# Reading nanobody substitutions against a ribonuclease P protein

Target, the ribonuclease P protein component from Croceimicrobium: MDQSFPQNERLKSPQRISEIYTSGTKLKHSFFLLFYLAGEEEQSRIAFAVPKRKIASAVGRNRIKRKLREIYRLHKEALPQEAPQDFILLYLGAADADYQKLEKAYLKLWEKWHNAPKV

Starting nanobody: QVQLVETGGGLVQTGGSLRLSCKASGRNFVIIAMGWFRQAPGKERDFVAKIFWYGNDTTYADSVKGRFTISRDNASNMVYLLMNNLKPEDTAVYYCAAEAFDISYPDIDNLYEYWGQGTQVTVSS

Predicted complex (target, then binder):
């Protein structure tokens, strides 16, 4: 099972990020808000957003991002497997969320994604 | 830039009802949540209610729960606060607030807070 997060799975383009925020489909679960559009590449890509307004400490933001990247690496099968997508996963929770709470909400978010009406 | 404009304030008798409206306008923004705060004379600004722009999540201050209802119309970028069974202690300037991304400078983490100028609500005895 691939448990890496290589460059081709990372969403980095500022123009694409702006497009996903503006035009993307939105799905809310707990402290997550997912934005997504049909992918531009053959591989799905994801970026993790942790707003400074929600978590002022850079150390705190980096801690959350590290946990989310780890959860992503360990649960890639939870993401869609058919058509490539570009995702932004926005975290709106507190800096002190424990790993198990993040993991549970993350997995439930993808269950909701799979059950949502398809565009 | 997002500008927020509140309307619907005024004078109302105890037990009465009032509906506040707030319109978000401008370019290059994506609203994540909107809400209401209030500031009574000599007091700090207090949270009243918040609604997420996506999904069904709302939050209310305990002092208004069951009396106030927040709602939204995403197509018009409007948020509303229906205030029922008003009391003299509800007298305050009510401020609309929004959390939004500014996509003119698309940093993935740039969520900003915007405020309106406020509208006066006065509840007479």
């Amino acid at each position: 099972m691939d448990q890496s997060f290589p460059q081709n799975e990372r969403l980095k383009s500022p123009q694409r990020i702006s497009e996903i925020y503006t035009s993307g489909t939105k799905l809310k679960h707990s402290f997550f808000l997912l934005f997504y559009l049909a992918g531009e590449e053959e591989q799905s890509r994801i970026a993790f957003a942790v707003p400074k307004r929600k978590i002022a400490s850079a150390v705190g933001r980096n801690r959350i991002k590290r946990k989310l990247r780890e959860i992503y690496r360990l649960h890639k099968e939870a993401l869609p497997q058919e058509a490539p997508q570009d995702f932004i996963l926005l975290y709106l929770g507190a800096a002190d969320a424990d790993y198990q709470k993040l993991e549970k909400a993350y997995l439930k978010l993808w269950e909701k994604w799979h059950n949502a009406p398809k565009v | 830039q997002v500008q927020l404009v509140e309307t619907g304030g005024g004078l109302v008798q105890t037990g009465g009802s009032l509906r506040l409206s707030c319109k978000a306008s401008g370019r290059n923004f994506v609203i994540i949540a909107m809400g209401w705060f209030r500031q009574a004379p000599g007091k700090e600004r207090d949270f009243v209610a918040k609604i997420f722009w996506y999904g069904n999540d709302t939050t209310y201050a305990d002092s208004v729960k069951g009396r106030f209802t927040i709602s939204r119309d995403n197509a018009s970028n409007m948020v509303y606060l229906l205030m029922n069974n008003l009391k003299p202690e509800d007298t305050a300037v009510y401020y609309c607030a929004a959390e939004a991304f500014d996509i003119s400078y698309p940093d993935i983490d740039n969520l900003y807070e915007y405020w309106g100028q406020g509208t006066q609500v006065t509840v007479s005895s």

The target site spans a helix (P14 to T22), strands bearing K26, K28, L33, F35, A47, A49, I88 and L90, and loops holding L92 and the basic stretch P51 to K54. Numbering is sequential along each chain, not by an antibody scheme. Structures and outcomes here are computed, so experiments could disagree.

Each design alters the best nanobody so far, called the working design, and is compared with it.

## Design 1

Problem: I103, in CDR3, packs against the target's T22. What does I103P do?

Solution: It is predicted to be neutral and is not kept. Proline rests on the target's S18 and hydrogen-bonds to it through the backbone, perhaps offsetting the lost T22 contact.

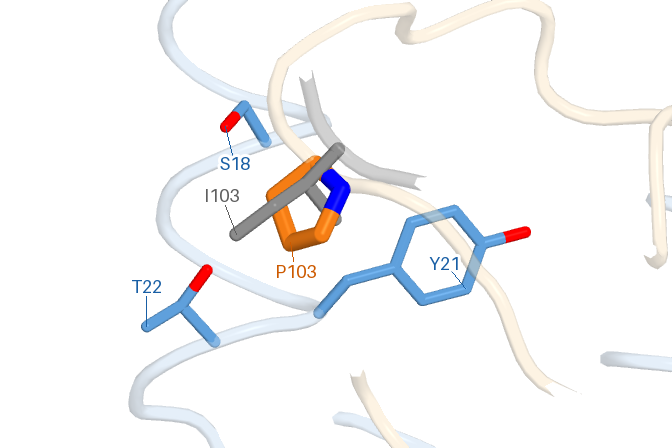
I103P beside S18, Y21 and T22, with the old side chain gray, the new one orange and target residues blue. These views use one predicted model apiece and draw its polar contacts as dashes; the text counts only contacts that most of the models share.

## Design 2

Problem: V30, in CDR1, touches the target's Y21. How does V30F fare?

Solution: The calculation strongly disfavors it. Phenylalanine leaves Y21 for the target's K26 and F35. Contacts also shift in CDR3, suggesting that the ring's bulk disturbs the fit.

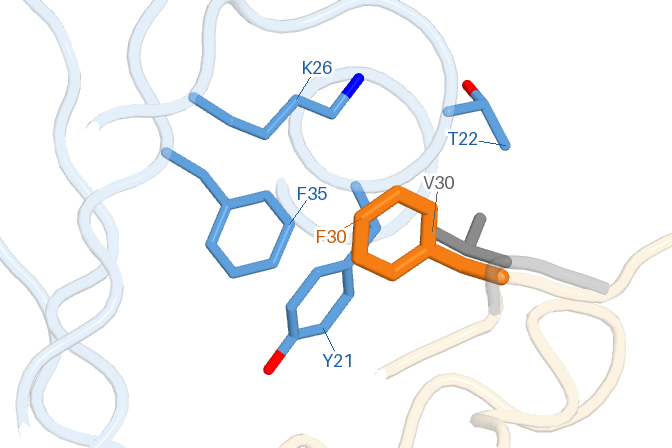
V30F with target Y21, T22, K26 and F35.

## Design 3

Problem: P106, in CDR3, lies against the target's P14. What follows from P106I?

Solution: It is predicted to be tolerated, without gain, so proline stays. Isoleucine keeps P14 and adds the target's Y21, but nanobody I108 loses the target's A47, a possible trade-off.

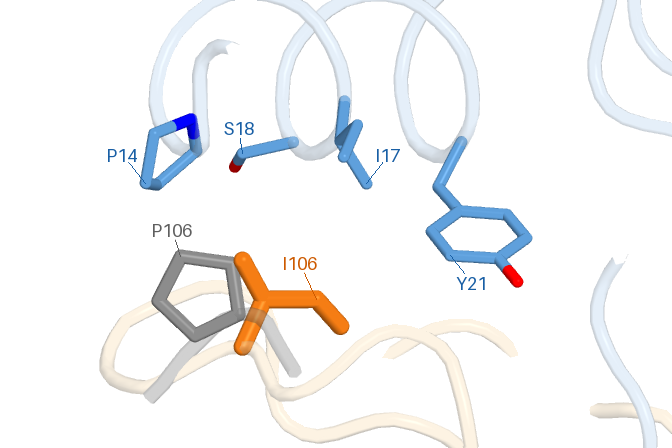
P106I with target P14, I17, S18 and Y21.

## Design 4

Problem: G55, in CDR2, only grazes the target's K28. What is the effect of G55Q?

Solution: The design scores below the working design, although glutamine packs on K28 and hydrogen-bonds to its backbone. The contacts do not explain this; the loop may need glycine's conformational freedom.

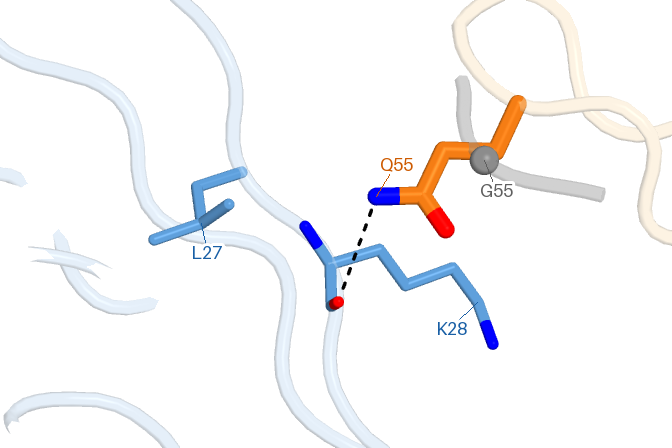
G55Q with target L27 and K28.

## Design 5

Problem: P106 still sits on the target's P14. How does P106L compare?

Solution: The prediction is neutral, and the working design stands. Leucine spreads over the target's P14, I17, S18 and Y21, while I108 again loses A47. Extra hydrophobic coverage here seems to add little.

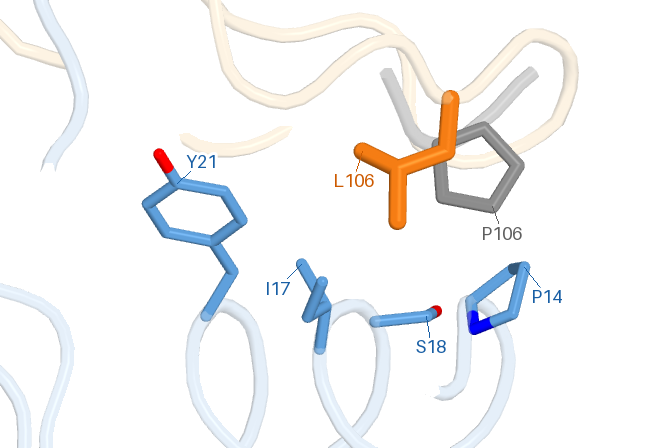
P106L with target P14, I17, S18 and Y21.

## Design 6

Problem: In CDR3, E99 forms salt bridges with the target's R53 and K54, L111 touches P51, and E113 pairs with R53. What do E99D, L111V and E113Q do together?

Solution: The combination is predicted to be deleterious. The shorter D99 pairs only with R53, V111 keeps P51, and uncharged Q113 merely packs on R53. Reduced charge pairing could be responsible, but no substitution is isolated.

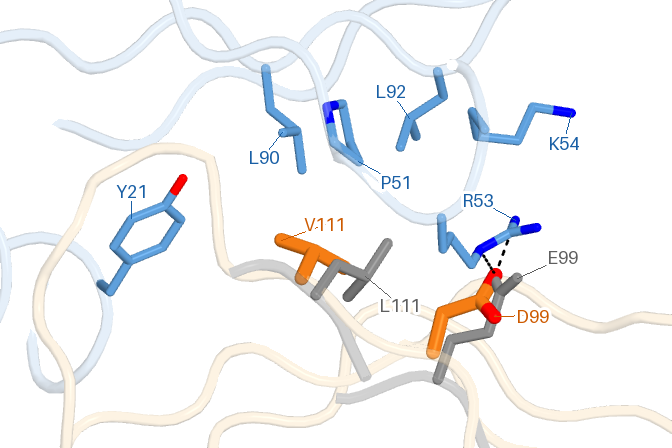
L111V and E99D near target P51, R53 and K54.

## Design 7

Problem: F101, in CDR3, packs against the target's Y21 and L90. How does F101I fare?

Solution: It is favored by the calculation and enters the working design. Isoleucine keeps Y21 and exchanges L90 for F35. Nanobody D109 and L111 gain contacts with the target's P51 and K54, respectively, so the smaller side chain may let CDR3 settle better.

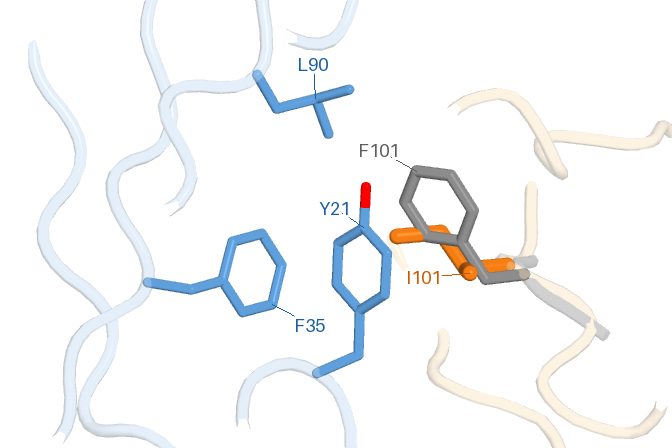
F101I with target Y21, F35 and L90.

## Design 8

Problem: I101 now touches the target's Y21 and F35. What does I101Y do?

Solution: This design is expected to be a weaker binder. Tyrosine contacts Y21 and L90, as phenylalanine did, and the D109 and L111 contacts just gained disappear. Both aromatics apparently suit this spot less well than isoleucine.

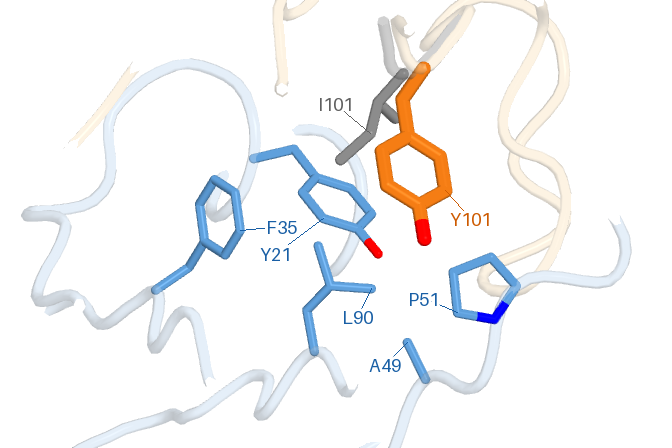
I101Y among target Y21, F35, P51 and L90.

## Design 9

Problem: In CDR3, I101 meets the target's Y21 and F35, I108 nestles among Y21, A47, A49 and I88, and D109 touches P51. What follows from I101Y, I108W and D109W?

Solution: The trio is predicted to be severely damaging. No reliable bound arrangement emerges, so new contacts cannot be read. Crowding by three large rings is plausible, though their shares are unknown.

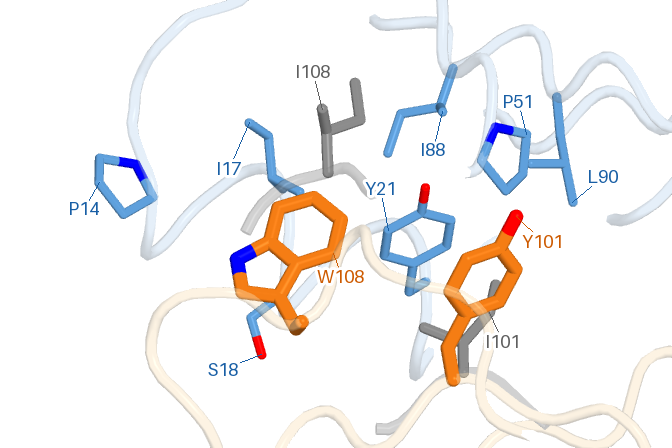
I108W and I101Y, laid onto the earlier design's pose, near target I17, Y21, I88 and L90.

## Design 10

Problem: E99 bridges the target's R53 and K54. What is the effect of E99Y?

Solution: It scores far below the working design. Tyrosine finds no lasting target contact, probably because an uncharged ring cannot replace a carboxylate beside two positive side chains.

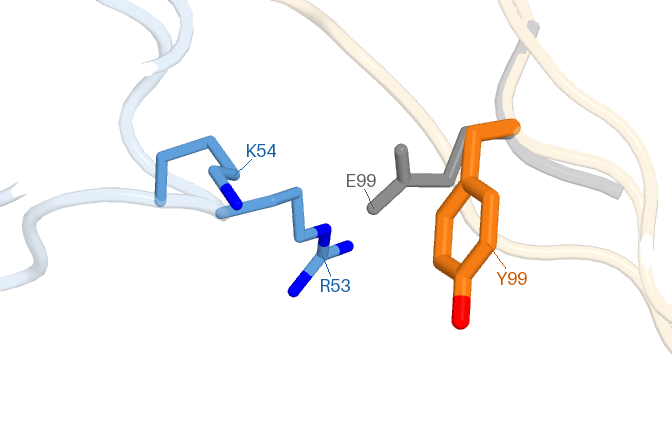
E99Y with target R53 and K54.

## Design 11

Problem: E113 packs against the target's R53 and forms a salt bridge with it. How does E113G fare?

Solution: It is predicted to be beneficial and is carried forward. Glycine hardly reaches R53, so contacts do not explain the gain. With E99 already pairing with that arginine, this salt bridge may be dispensable.

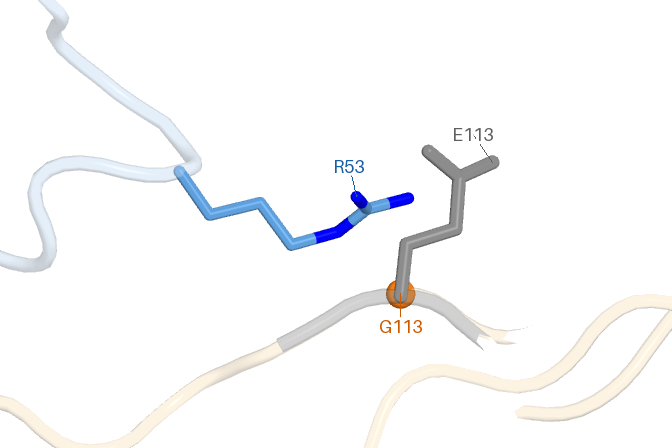
E113G with target R53.

## Design 12

Problem: In CDR3, I103 touches the target's T22, I108 packs among I17, Y21, A49 and I88, and N110 has no stable contact. What do I103T, I108L and N110A do?

Solution: The set is predicted to be advantageous, and all three join the working design. T103 packs on the target's Y21 and makes a backbone hydrogen bond to S18. L108 trades Y21 packing for A47 while retaining its backbone hydrogen bond to Y21, which A110 just brushes. A better fit between helix and strands is plausible, but credit cannot be divided.

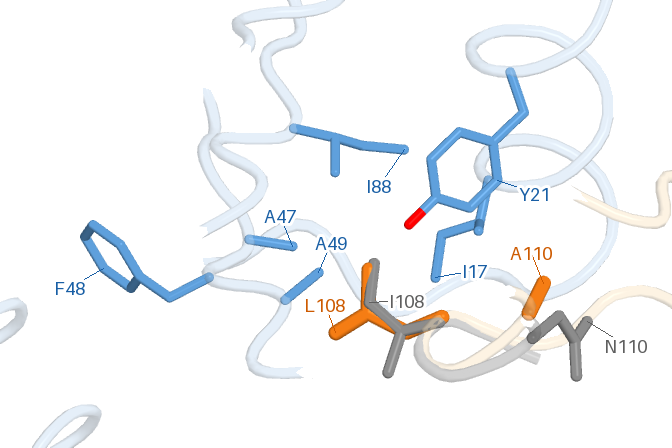
I108L and N110A near target I17, Y21, A47, A49 and I88.

## Design 13

Problem: I32, in CDR1, rests on the target's L33 and L92. How does I32W compare?

Solution: A much weaker binder is expected. Tryptophan keeps both leucines and adds the target's K28, so lost contacts are not the explanation. The ring may be too large for this hydrophobic patch.

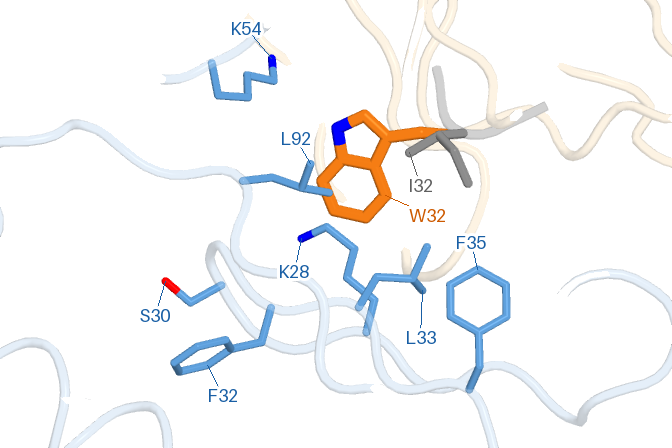
I32W near target K28, L33, F35 and L92.

## Design 14

Problem: E99 packs on the target's R53 and pairs with both R53 and K54. What does E99S do?

Solution: The calculation disfavors it. Serine scarcely reaches R53 and forms no salt bridge. Since small and large uncharged replacements both lose, the negative charge probably matters.

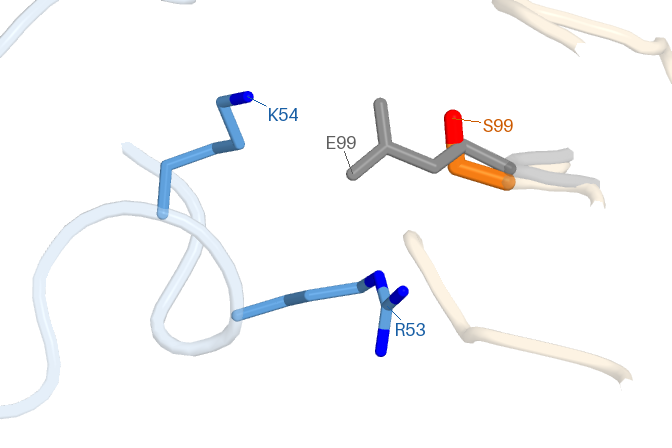
E99S with target R53 and K54.

## Design 15

Problem: In CDR2, K50 lies near the target's like-charged K54, F52 packs on K28, and G55 grazes K28. What follows from K50E, F52G and G55Y?

Solution: Together they score below the working design. Y55 packs on K28, but neither E50 nor G52 holds a target contact. Nanobody I32 and Y54 also lose the target's L92 and L33, respectively. Lost packing may outweigh any relief of repulsion, though the substitutions cannot be judged separately.

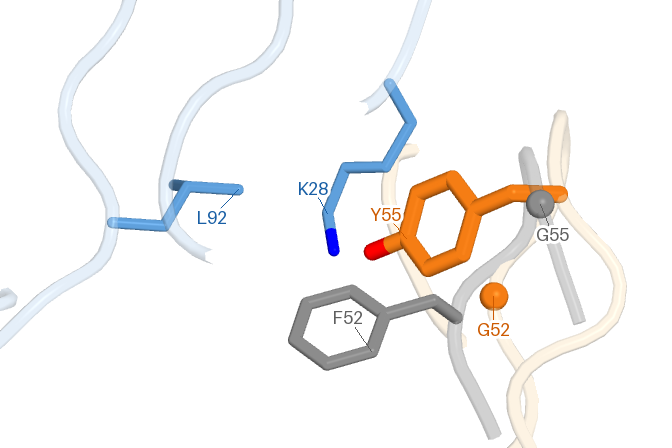
G55Y and F52G with target K28 and L92.

## Design 16

Problem: In CDR3, P106 touches the target's P14, L108 packs among I17, A47, A49 and I88, and L111 spans P51, R53 and K54. How do P106L, L108I and L111I fare?

Solution: They are predicted to be highly deleterious. L106 keeps P14 and I108 adds Y21 packing, but I111 gives up R53 and K54 for L90. Nanobody D109 also switches target partners. A shifted grip on the basic loop is a possible cause, with no single substitution singled out.

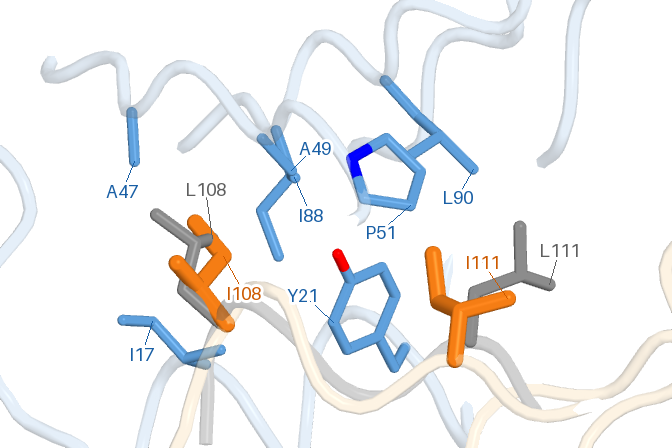
L108I and L111I near target I17, Y21, P51, I88 and L90.

## What the target wants

Design 12 is the best overall, carrying F101I, I103T, I108L, N110A and E113G, and is predicted to bind far better than the start.

Its sequence: QVQLVETGGGLVQTGGSLRLSCKASGRNFVIIAMGWFRQAPGKERDFVAKIFWYGNDTTYADSVKGRFTISRDNASNMVYLLMNNLKPEDTAVYYCAAEAIDTSYPDLDALYGYWGQGTQVTVSS

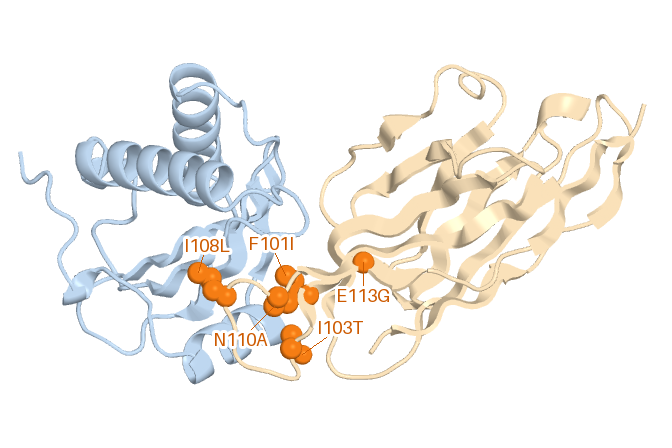
The final complex, with the target pale blue, the nanobody pale orange and side chains that differ from the start as orange spheres.

The predictions favor an interface carried mainly by CDR3, with moderately sized aliphatic side chains: isoleucine at 101 against the target's Y21, and leucine at 108 among I17, A47, A49 and I88. The basic loop prefers glutamate at 99, pairing with R53 and K54, and is also held by nanobody D109 and L111. Position 113 does better as glycine than as glutamate, while 106 accepts proline, isoleucine or leucine when changed alone.

Elsewhere, the favored design keeps I32 on the target's L33 and L92, Y54 on K26 and L33, and F52 and D57 on K28. The predictions argue against large aromatics at 30, 32 and 101, uncharged residues at 99, and replacing G55. Added contacts alone are a poor guide to predicted binding.